Side-chain changes in a minibinder for a nucleotidyltransferase-like protein

The target was a nucleotidyltransferase-like protein from Pseudomonadota, with this sequence: MSLLRHAREMQLPDWYIAAGAIRNTVWDRLHDYPGGSSYSDVDLIYFAAARSGSGGDRAIEACLNRATPGFVWEVVNQARVHEWYEQDFGVPLRPLLSSEDGMSFWPETATAVGVRLEDDDSLTIAAPLGLQDLFDLRLRWNDRQASYEIFQRRVEKKCFLARWPRLTLVDQPRRHG

Its site had a strand available for backbone pairing, from Leu123 to Ala127, and a hydrophobic patch formed by Ile22, Ile125, Leu131 and Phe135. Charged residues, among them Arg29, Asp120 and Asp136, lay around these.

The binder was a 79-residue minibinder that started as: HLLKLSLQIYSYLAALIASDDEEESEEVVRRLKENLREVEEALEELRRRGEYSEEEERRRSGGIYRVRYDPETGQYVIQ

Backbone model:
């Protein structure tokens, strides 16, 4: 709740705290891990089309990092992801339509989740690929955009299977035949 | 039935995110594990009968849902 309140104060359009902050919380709890095995990286996404030169994602990161010692914020305007995506991932990405649209391309289905705290303290949850893989402990490649090789490198680098041994790695989707 | 169980997951996620109390959080996790068990049993039954498909599982995939606390039930509910 505290991180969500700090993010809300930035008043970014279409914002979510997303990805690892949510996924790790759920998987830690489903493994009965103590709260101390949580995350320190916080992904904040938002969608601001060309109308506002918001001063860049780094200024927002600096503000949030100062306000929440012990956390490292990564702030990414989803309206600009297509401008650098191919350089980083080796394939083009079409311009995104919203923050939810951006989530729908992320390499693991369980990572495609974001949460926003509304002004009335209700929670808006975006999960374009559903929450089932997240809660059923299924590590599944999202074949919509990212290559299987990118997915595999993330599984290895993040140590998903070692950190959460109850996860099931789902067989890669086959072309039907 | 599977859709209804799948949507209940959004309420449990909201409760987990909102909970700062370790005792309350443990109760939420306990209820969540039972709900997940029910979903798994339903899916396994479909597999035994040959009725399970990845297409149906995708159709339980998501959306954007707003979840609020209902003081009358003490639970988070989808609006």
């Amino acid at each position: 709740m505290s991180l969500l309140r700090h993010a809300r104060e930035m008043q970014l359009p279409d914002w979510y705290i997303a990805a690892g902050a949510i996924r790790n919380t759920v998987w830690d709890r489903l493994h009965d891990y103590p709260g101390g095995s949580s995350y320190s990286d916080v992904d904040l996404i938002y969608f601001a089309a060309a109308r506002s030169g918001s001063g860049g994602d780094r200024a927002i990161e600096a503000c949030l990092n100062r306000a929440t010692p012990g956390f490292v914020w990564e702030v990414v305007n989803q309206a600009r992801v297509h401008e650098w995506y191919e350089q980083d991932f080796g394939v083009p990405l079409r311009p995104l339509l919203s923050s939810e649209d951006g989530m729908s391309f992320w390499p693991e289905t369980a990572t495609a989740v974001g949460v926003r705290l509304e002004d009335d303290d209700s929670l808006t949850i975006a999960a374009p690929l559903g929450l089932q893989d997240l809660f059923d402990l299924r590590l599944r490649w999202n074949d919509r955009q990212a290559s299987y090789e990118i997915f595999q490198r993330r599984v290895e680098k993040k140590c998903f299977l070692a950190r959460w041994p109850r996860l099931t790695l789902v067989d890669q989707p086959r072309r039907h035949g | 039935h599977l859709l209804k169980l799948s949507l209940q997951i959004y309420s449990y996620l909201a409760a987990l995110i909102a909970s700062d109390d370790e005792e309350e959080s443990e109760e939420v996790v306990r209820r969540l594990k039972e709900n997940l068990r029910e979903v798994e049993e339903a899916l396994e039954e479909l597999r035994r009968r040959g009725e399970y498909s990845e297409e149906e599982e995708r159709r339980r995939s998501g959306g954007i849902y707003r979840v609020r606390y209902d003081p009358e039930t003490g639970q988070y509910v989808i609006q």

Its first two helices covered the patch, and its first strand paired with the target's. Each design was compared with the best so far, called the reference. All structures and binding changes here were predicted by computation, not observed in experiments.

Once p.Ile9Arg and p.Leu36Arg were introduced, the predicted interaction strengthened, and this design became the reference. Both original side chains had rested against the target's Phe135. Binder Arg9, in the first helix, kept its hydrophobic contacts while adding a hydrogen bond to target Gln132 and a salt bridge to Asp136. Binder Arg36, in the second helix, lay against target Leu30 and Leu137 and hydrogen-bonded to the Phe135 backbone. Arginine probably suited this border because its stem can pack while its tip reaches polar groups.

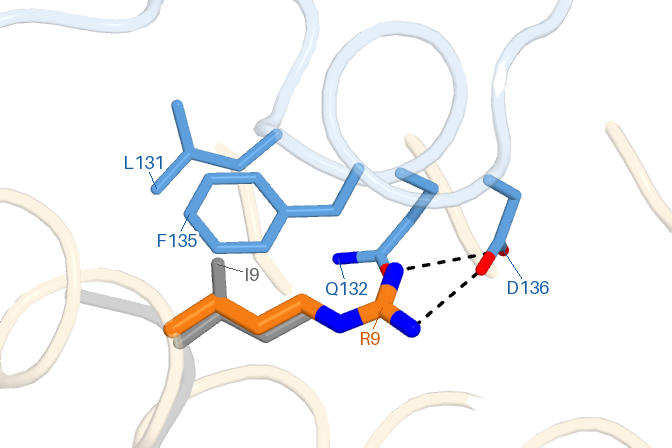
The p.Ile9Arg mutation, with the old side chain gray, the new one orange, and target Leu131, Gln132, Phe135 and Asp136 blue. In every panel, a dashed line is a polar contact in that particular model; the text counts only contacts that most of the models share.

For p.Ser6Leu with p.Tyr65Phe, predicted binding went up, and both were kept. In the binder's first helix, position 6 exchanged a hydrogen bond to target Gln132 for packing, while strand position 65 retained its backbone bond to target Ile125. Elsewhere, binder Arg36 and Arg58 gained salt bridges to target Asp136 and Asp133, respectively, which may have contributed.

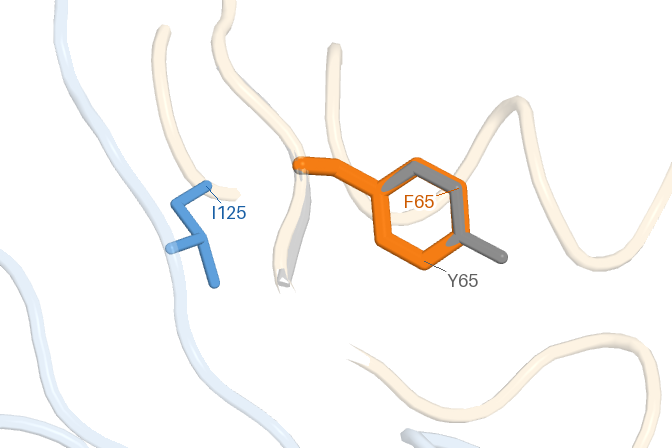
The p.Tyr65Phe mutation beside target Ile125.

When p.Ser25Leu was made in the second helix, modelled binding rose, giving a new reference. Serine had hydrogen-bonded to target Arg29; leucine packed against it instead, and binder Glu22 formed a salt bridge with it. The arginine thus seemed to gain partners for both its stem and its charge.

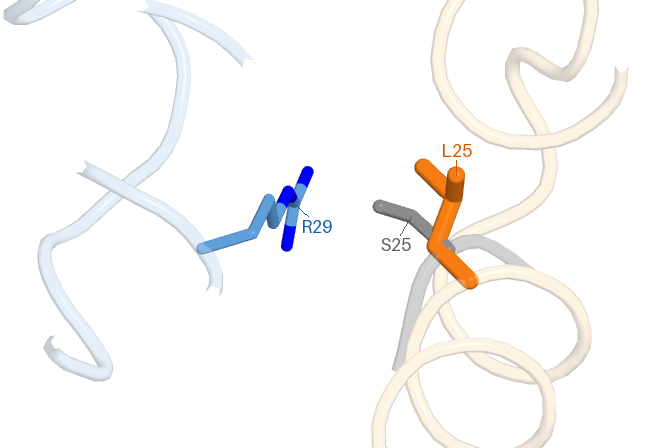
The p.Ser25Leu mutation beside target Arg29.

Once p.Glu54Trp and p.Arg58Trp entered the third helix, the computed interaction weakened, so the reference stood. Binder position 54 lost its salt bridge to target Arg140 and found no lasting replacement, while position 58 shifted from target Leu129 to Gln132. Removing nearby like charges apparently did not make up for the losses.

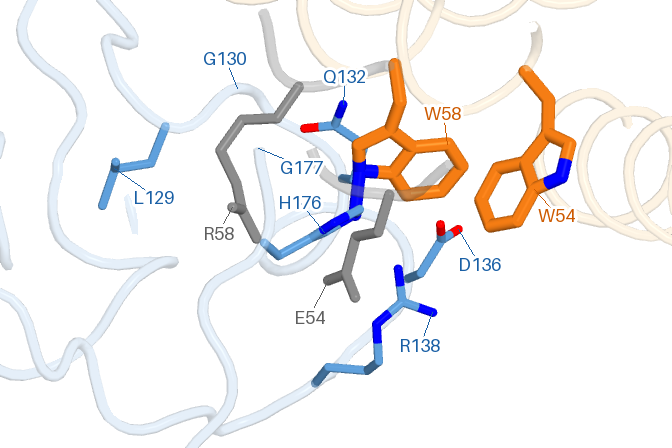
The p.Glu54Trp and p.Arg58Trp mutations, with target residues including Leu129, Gln132 and Arg138.

With p.Glu57Ser and p.Ser61Thr, predicted binding stayed about level, and neither was kept. In the third helix, position 57 only grazed target Gln132 before and after. Position 61 gave up a hydrogen bond to that glutamine, suggesting that the bond was worth little.

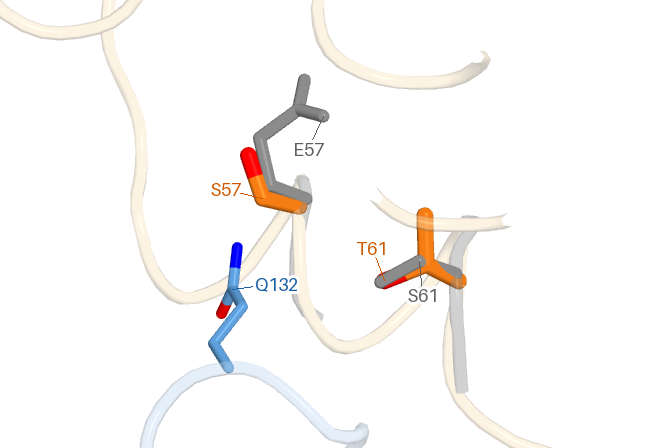
The p.Glu57Ser and p.Ser61Thr mutations beside target Gln132.

Making p.Arg9Gln, p.Glu22Pro and p.Arg36Met lowered predicted binding, and the design was set aside. Binder Gln9 and Met36 packed on the target, but both salt bridges to its Asp136 vanished, and Pro22 could not replace the bridge to its Arg29. Lost charge pairing was a plausible cause, although proline might also have disturbed the second helix.

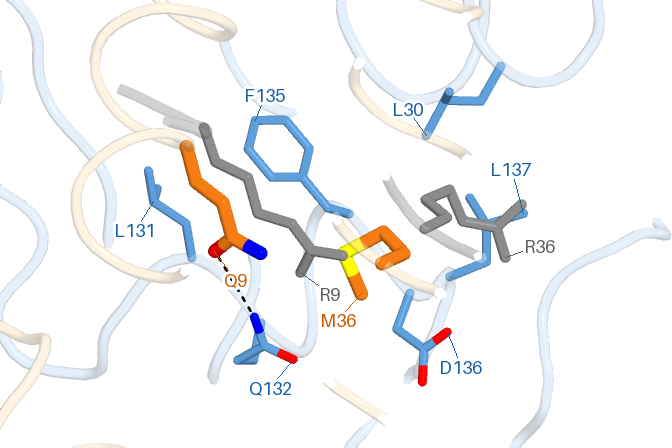
The p.Arg9Gln and p.Arg36Met mutations, with target residues including Leu131, Phe135 and Asp136.

Once p.Ser61His and p.Gly63Met were introduced, the modelled interaction weakened sharply, leaving the reference unchanged. Binder His61 packed against target Gln132 where serine had hydrogen-bonded, and strand position 63 kept its backbone bond to target Ala127. These contacts did not explain so large a drop; perhaps the strand needed glycine's small size or flexibility.

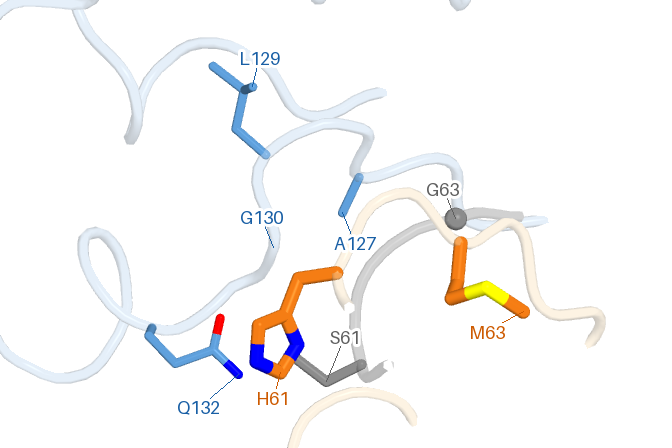
The p.Ser61His and p.Gly63Met mutations, with target Ala127, Leu129, Gly130 and Gln132.

For p.Phe65Ser with p.Val67His, predicted binding fell steeply, and both were dropped. These strand positions kept their backbone bonds to target Ile125 and Leu123. The contacts offered no clear cause, but polar replacements may have deprived the strand of hydrophobic support.

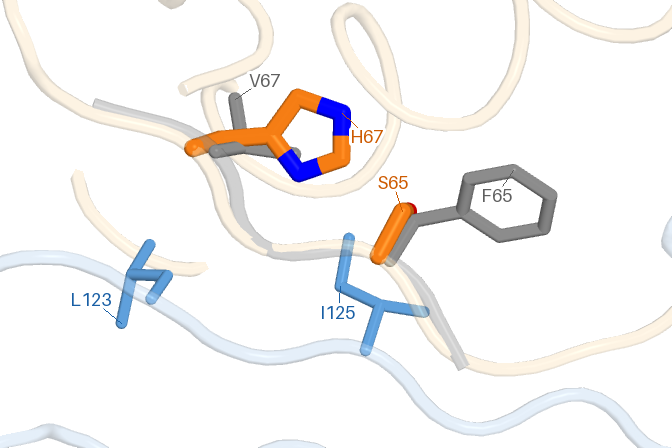
The p.Phe65Ser and p.Val67His mutations beside target Leu123 and Ile125.

When p.Leu16Ile, p.Leu25Ser and p.Arg58Glu were made together, computed binding went far down, and the reference held. Both binder leucines had packed on target Arg29. Now Ile16 merely brushed it, Ser25 returned to hydrogen bonding, and the bridge from binder Glu22 disappeared. Binder Glu58 gained a salt bridge to target Arg174, but undoing the arrangement around Arg29 probably counted for more.

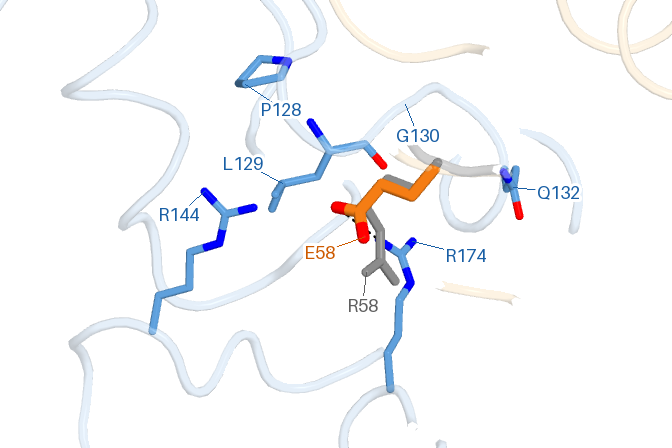
The p.Arg58Glu mutation, with target residues including Leu129, Arg144 and Arg174.

Once p.Leu43Arg and p.Phe65Tyr were in place, the predicted interaction strengthened, and both were carried forward. Leu43, in the binder's second helix, had made no steady contact; arginine reached target Asp136, despite approaching the like-charged Arg138. Binder Arg36 lost its own bridge to that aspartate, while Glu54 gained one to target Arg138. Since the restored tyrosine kept the same backbone bond, the rearranged charges seemed the likelier explanation.

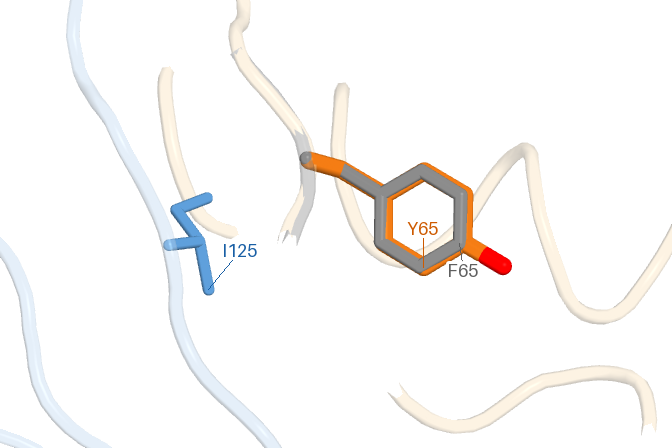
The p.Phe65Tyr mutation beside target Ile125.

With p.Arg66Lys, predicted binding hardly moved, and the reference kept arginine. Lysine preserved the strand's salt bridge to target Asp120 but lost the packing on Glu118 and hydrogen bond to Ser122. Either positive side chain appeared adequate.

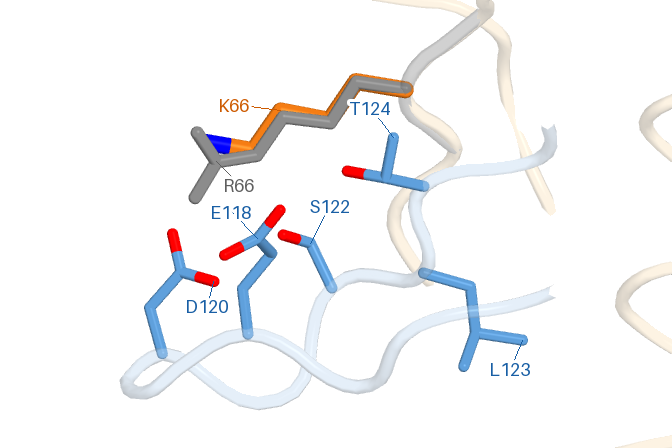
The p.Arg66Lys mutation, with target residues including Glu118, Asp120 and Ser122.

Making p.Val29Gln and p.Arg58Tyr left modelled binding about the same, so neither was adopted. In the binder's second helix, Gln29 kept valine's packing on target Arg29 and added hydrogen bonds to it and Asp32. Binder Tyr58 left target Leu129 and hydrogen-bonded to Asp133 and Arg138. The new bonds may only have offset the cost of shedding water and the lost bridge from binder Glu54 to target Arg138.

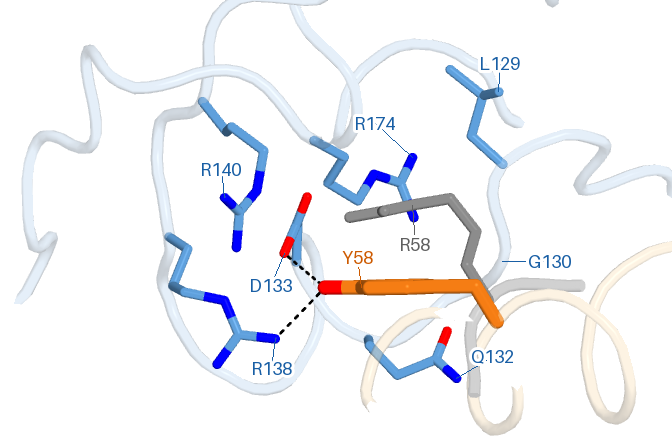
The p.Arg58Tyr mutation, with target residues including Gln132, Asp133, Arg138 and Arg174.

Once p.Gly63Pro and p.Arg68Lys entered the strand, the predicted interaction weakened, and the reference remained. Proline kept the backbone bond to target Ala127 and added contact with Glu100, while lysine settled against target Ser122, which arginine had only skimmed. Added contacts could not explain the decline, though proline's rigid ring might have strained the strand.

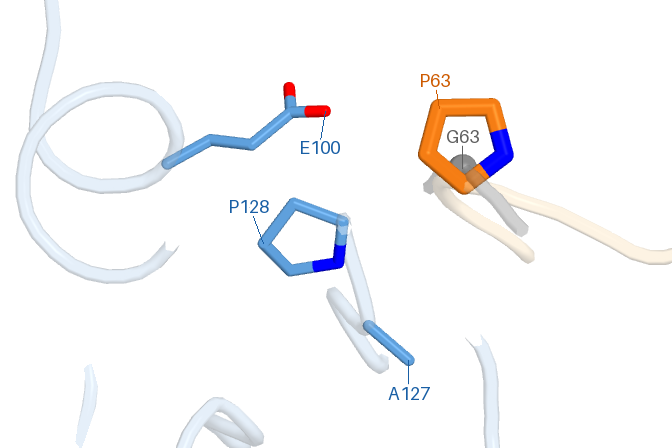
The p.Gly63Pro mutation, with target Glu100, Ala127 and Pro128.

For p.Leu32Ala, p.Ser61Leu and p.Gly62Ala, computed binding went up, making this the reference. In the binder's loop, Ala62 packed on target Pro128 and Leu129, where glycine had contributed little contact; binder Leu61 stayed marginal. The smaller Ala32 in the second helix still touched target Phe135, now joined by binder Tyr12 and Leu16. A closer fit in either region could have helped.

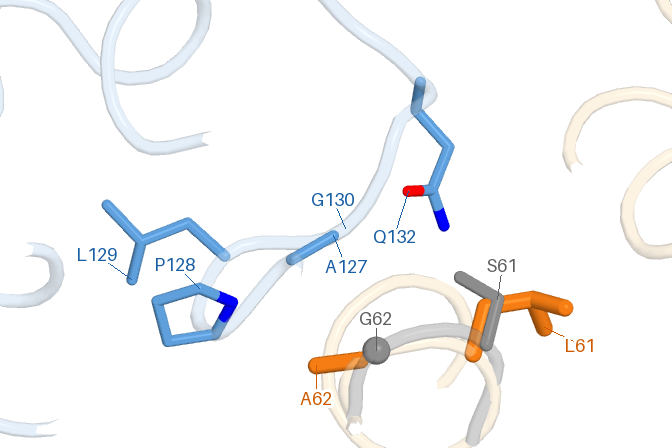
The p.Ser61Leu and p.Gly62Ala mutations, with target residues including Pro128, Leu129 and Gln132.

When p.Val67Asp and p.Arg68Phe were made, predicted binding dropped heavily, and neither was retained. Binder Arg68 had by then formed a salt bridge with target Asp120, whereas phenylalanine found no stable partner. Binder Asp67 kept the backbone bond to target Leu123, but aspartate generally favors strands much less than valine does, which may have added to the loss.

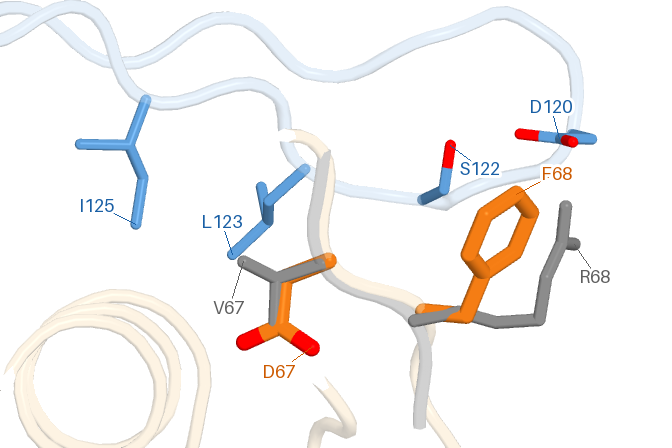
The p.Val67Asp and p.Arg68Phe mutations, with target Asp120, Ser122, Leu123 and Ile125.

Once p.Arg43Tyr and p.Tyr65Val were introduced, the modelled interaction weakened, and the reference stayed. Binder Tyr43 lost the bridge to target Asp136 and scarcely reached Gln132, while binder Val65 maintained the backbone bond to target Ile125. The missing charge, the missing ring at position 65, or both could have been responsible.

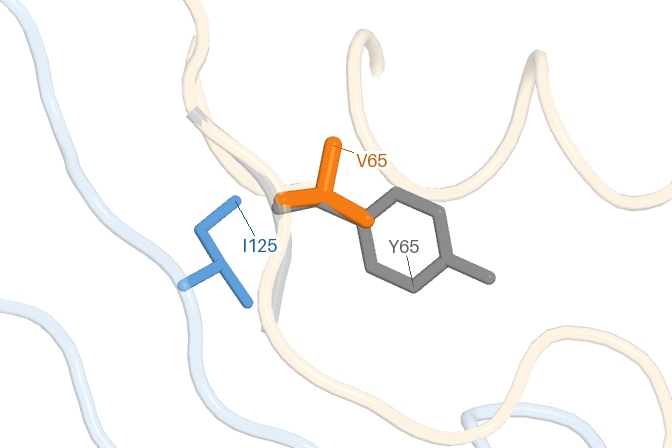
The p.Tyr65Val mutation beside target Ile125.

The best design overall carried p.Ser6Leu, p.Ile9Arg, p.Ser25Leu, p.Leu32Ala, p.Leu36Arg, p.Leu43Arg, p.Ser61Leu and p.Gly62Ala. It was predicted to bind far better than the start, with a confidently modelled interface, and its sequence was: HLLKLLLQRYSYLAALIASDDEEELEEVVRRAKENRREVEEAREELRRRGEYSEEEERRRLAGIYRVRYDPETGQYVIQ

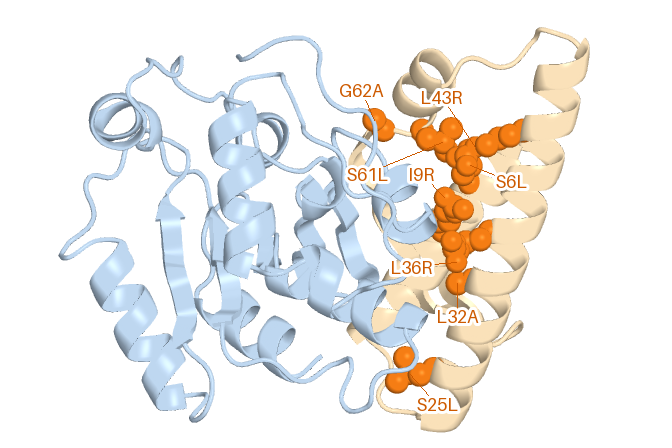
The final complex, with the target pale blue, the binder pale orange, and side chains that differ from the start as orange spheres.

Taken together, the predictions favored a binder that covered the hydrophobic patch, here with Tyr10, Tyr12, Leu13, Leu16 and Ile17, and bordered it with arginines at positions 9, 36 and 43, near target Phe135 and Asp136. They favored leucine at binder position 25 against target Arg29, the one gain traced to a single mutation. Alanines at binder positions 32 and 62 also fitted, as did positive side chains at 66 and 68 facing target Asp120.

Along the binder's pairing strand, the predictions favored glycine at 63, an aromatic ring at 65 and valine at 67, although these preferences came from combined mutations. They argued against bulk or proline at 63, polar residues at 65 and 67, paired tryptophans at 54 and 58, and giving up the salt bridges to the target's Arg29 and Asp136.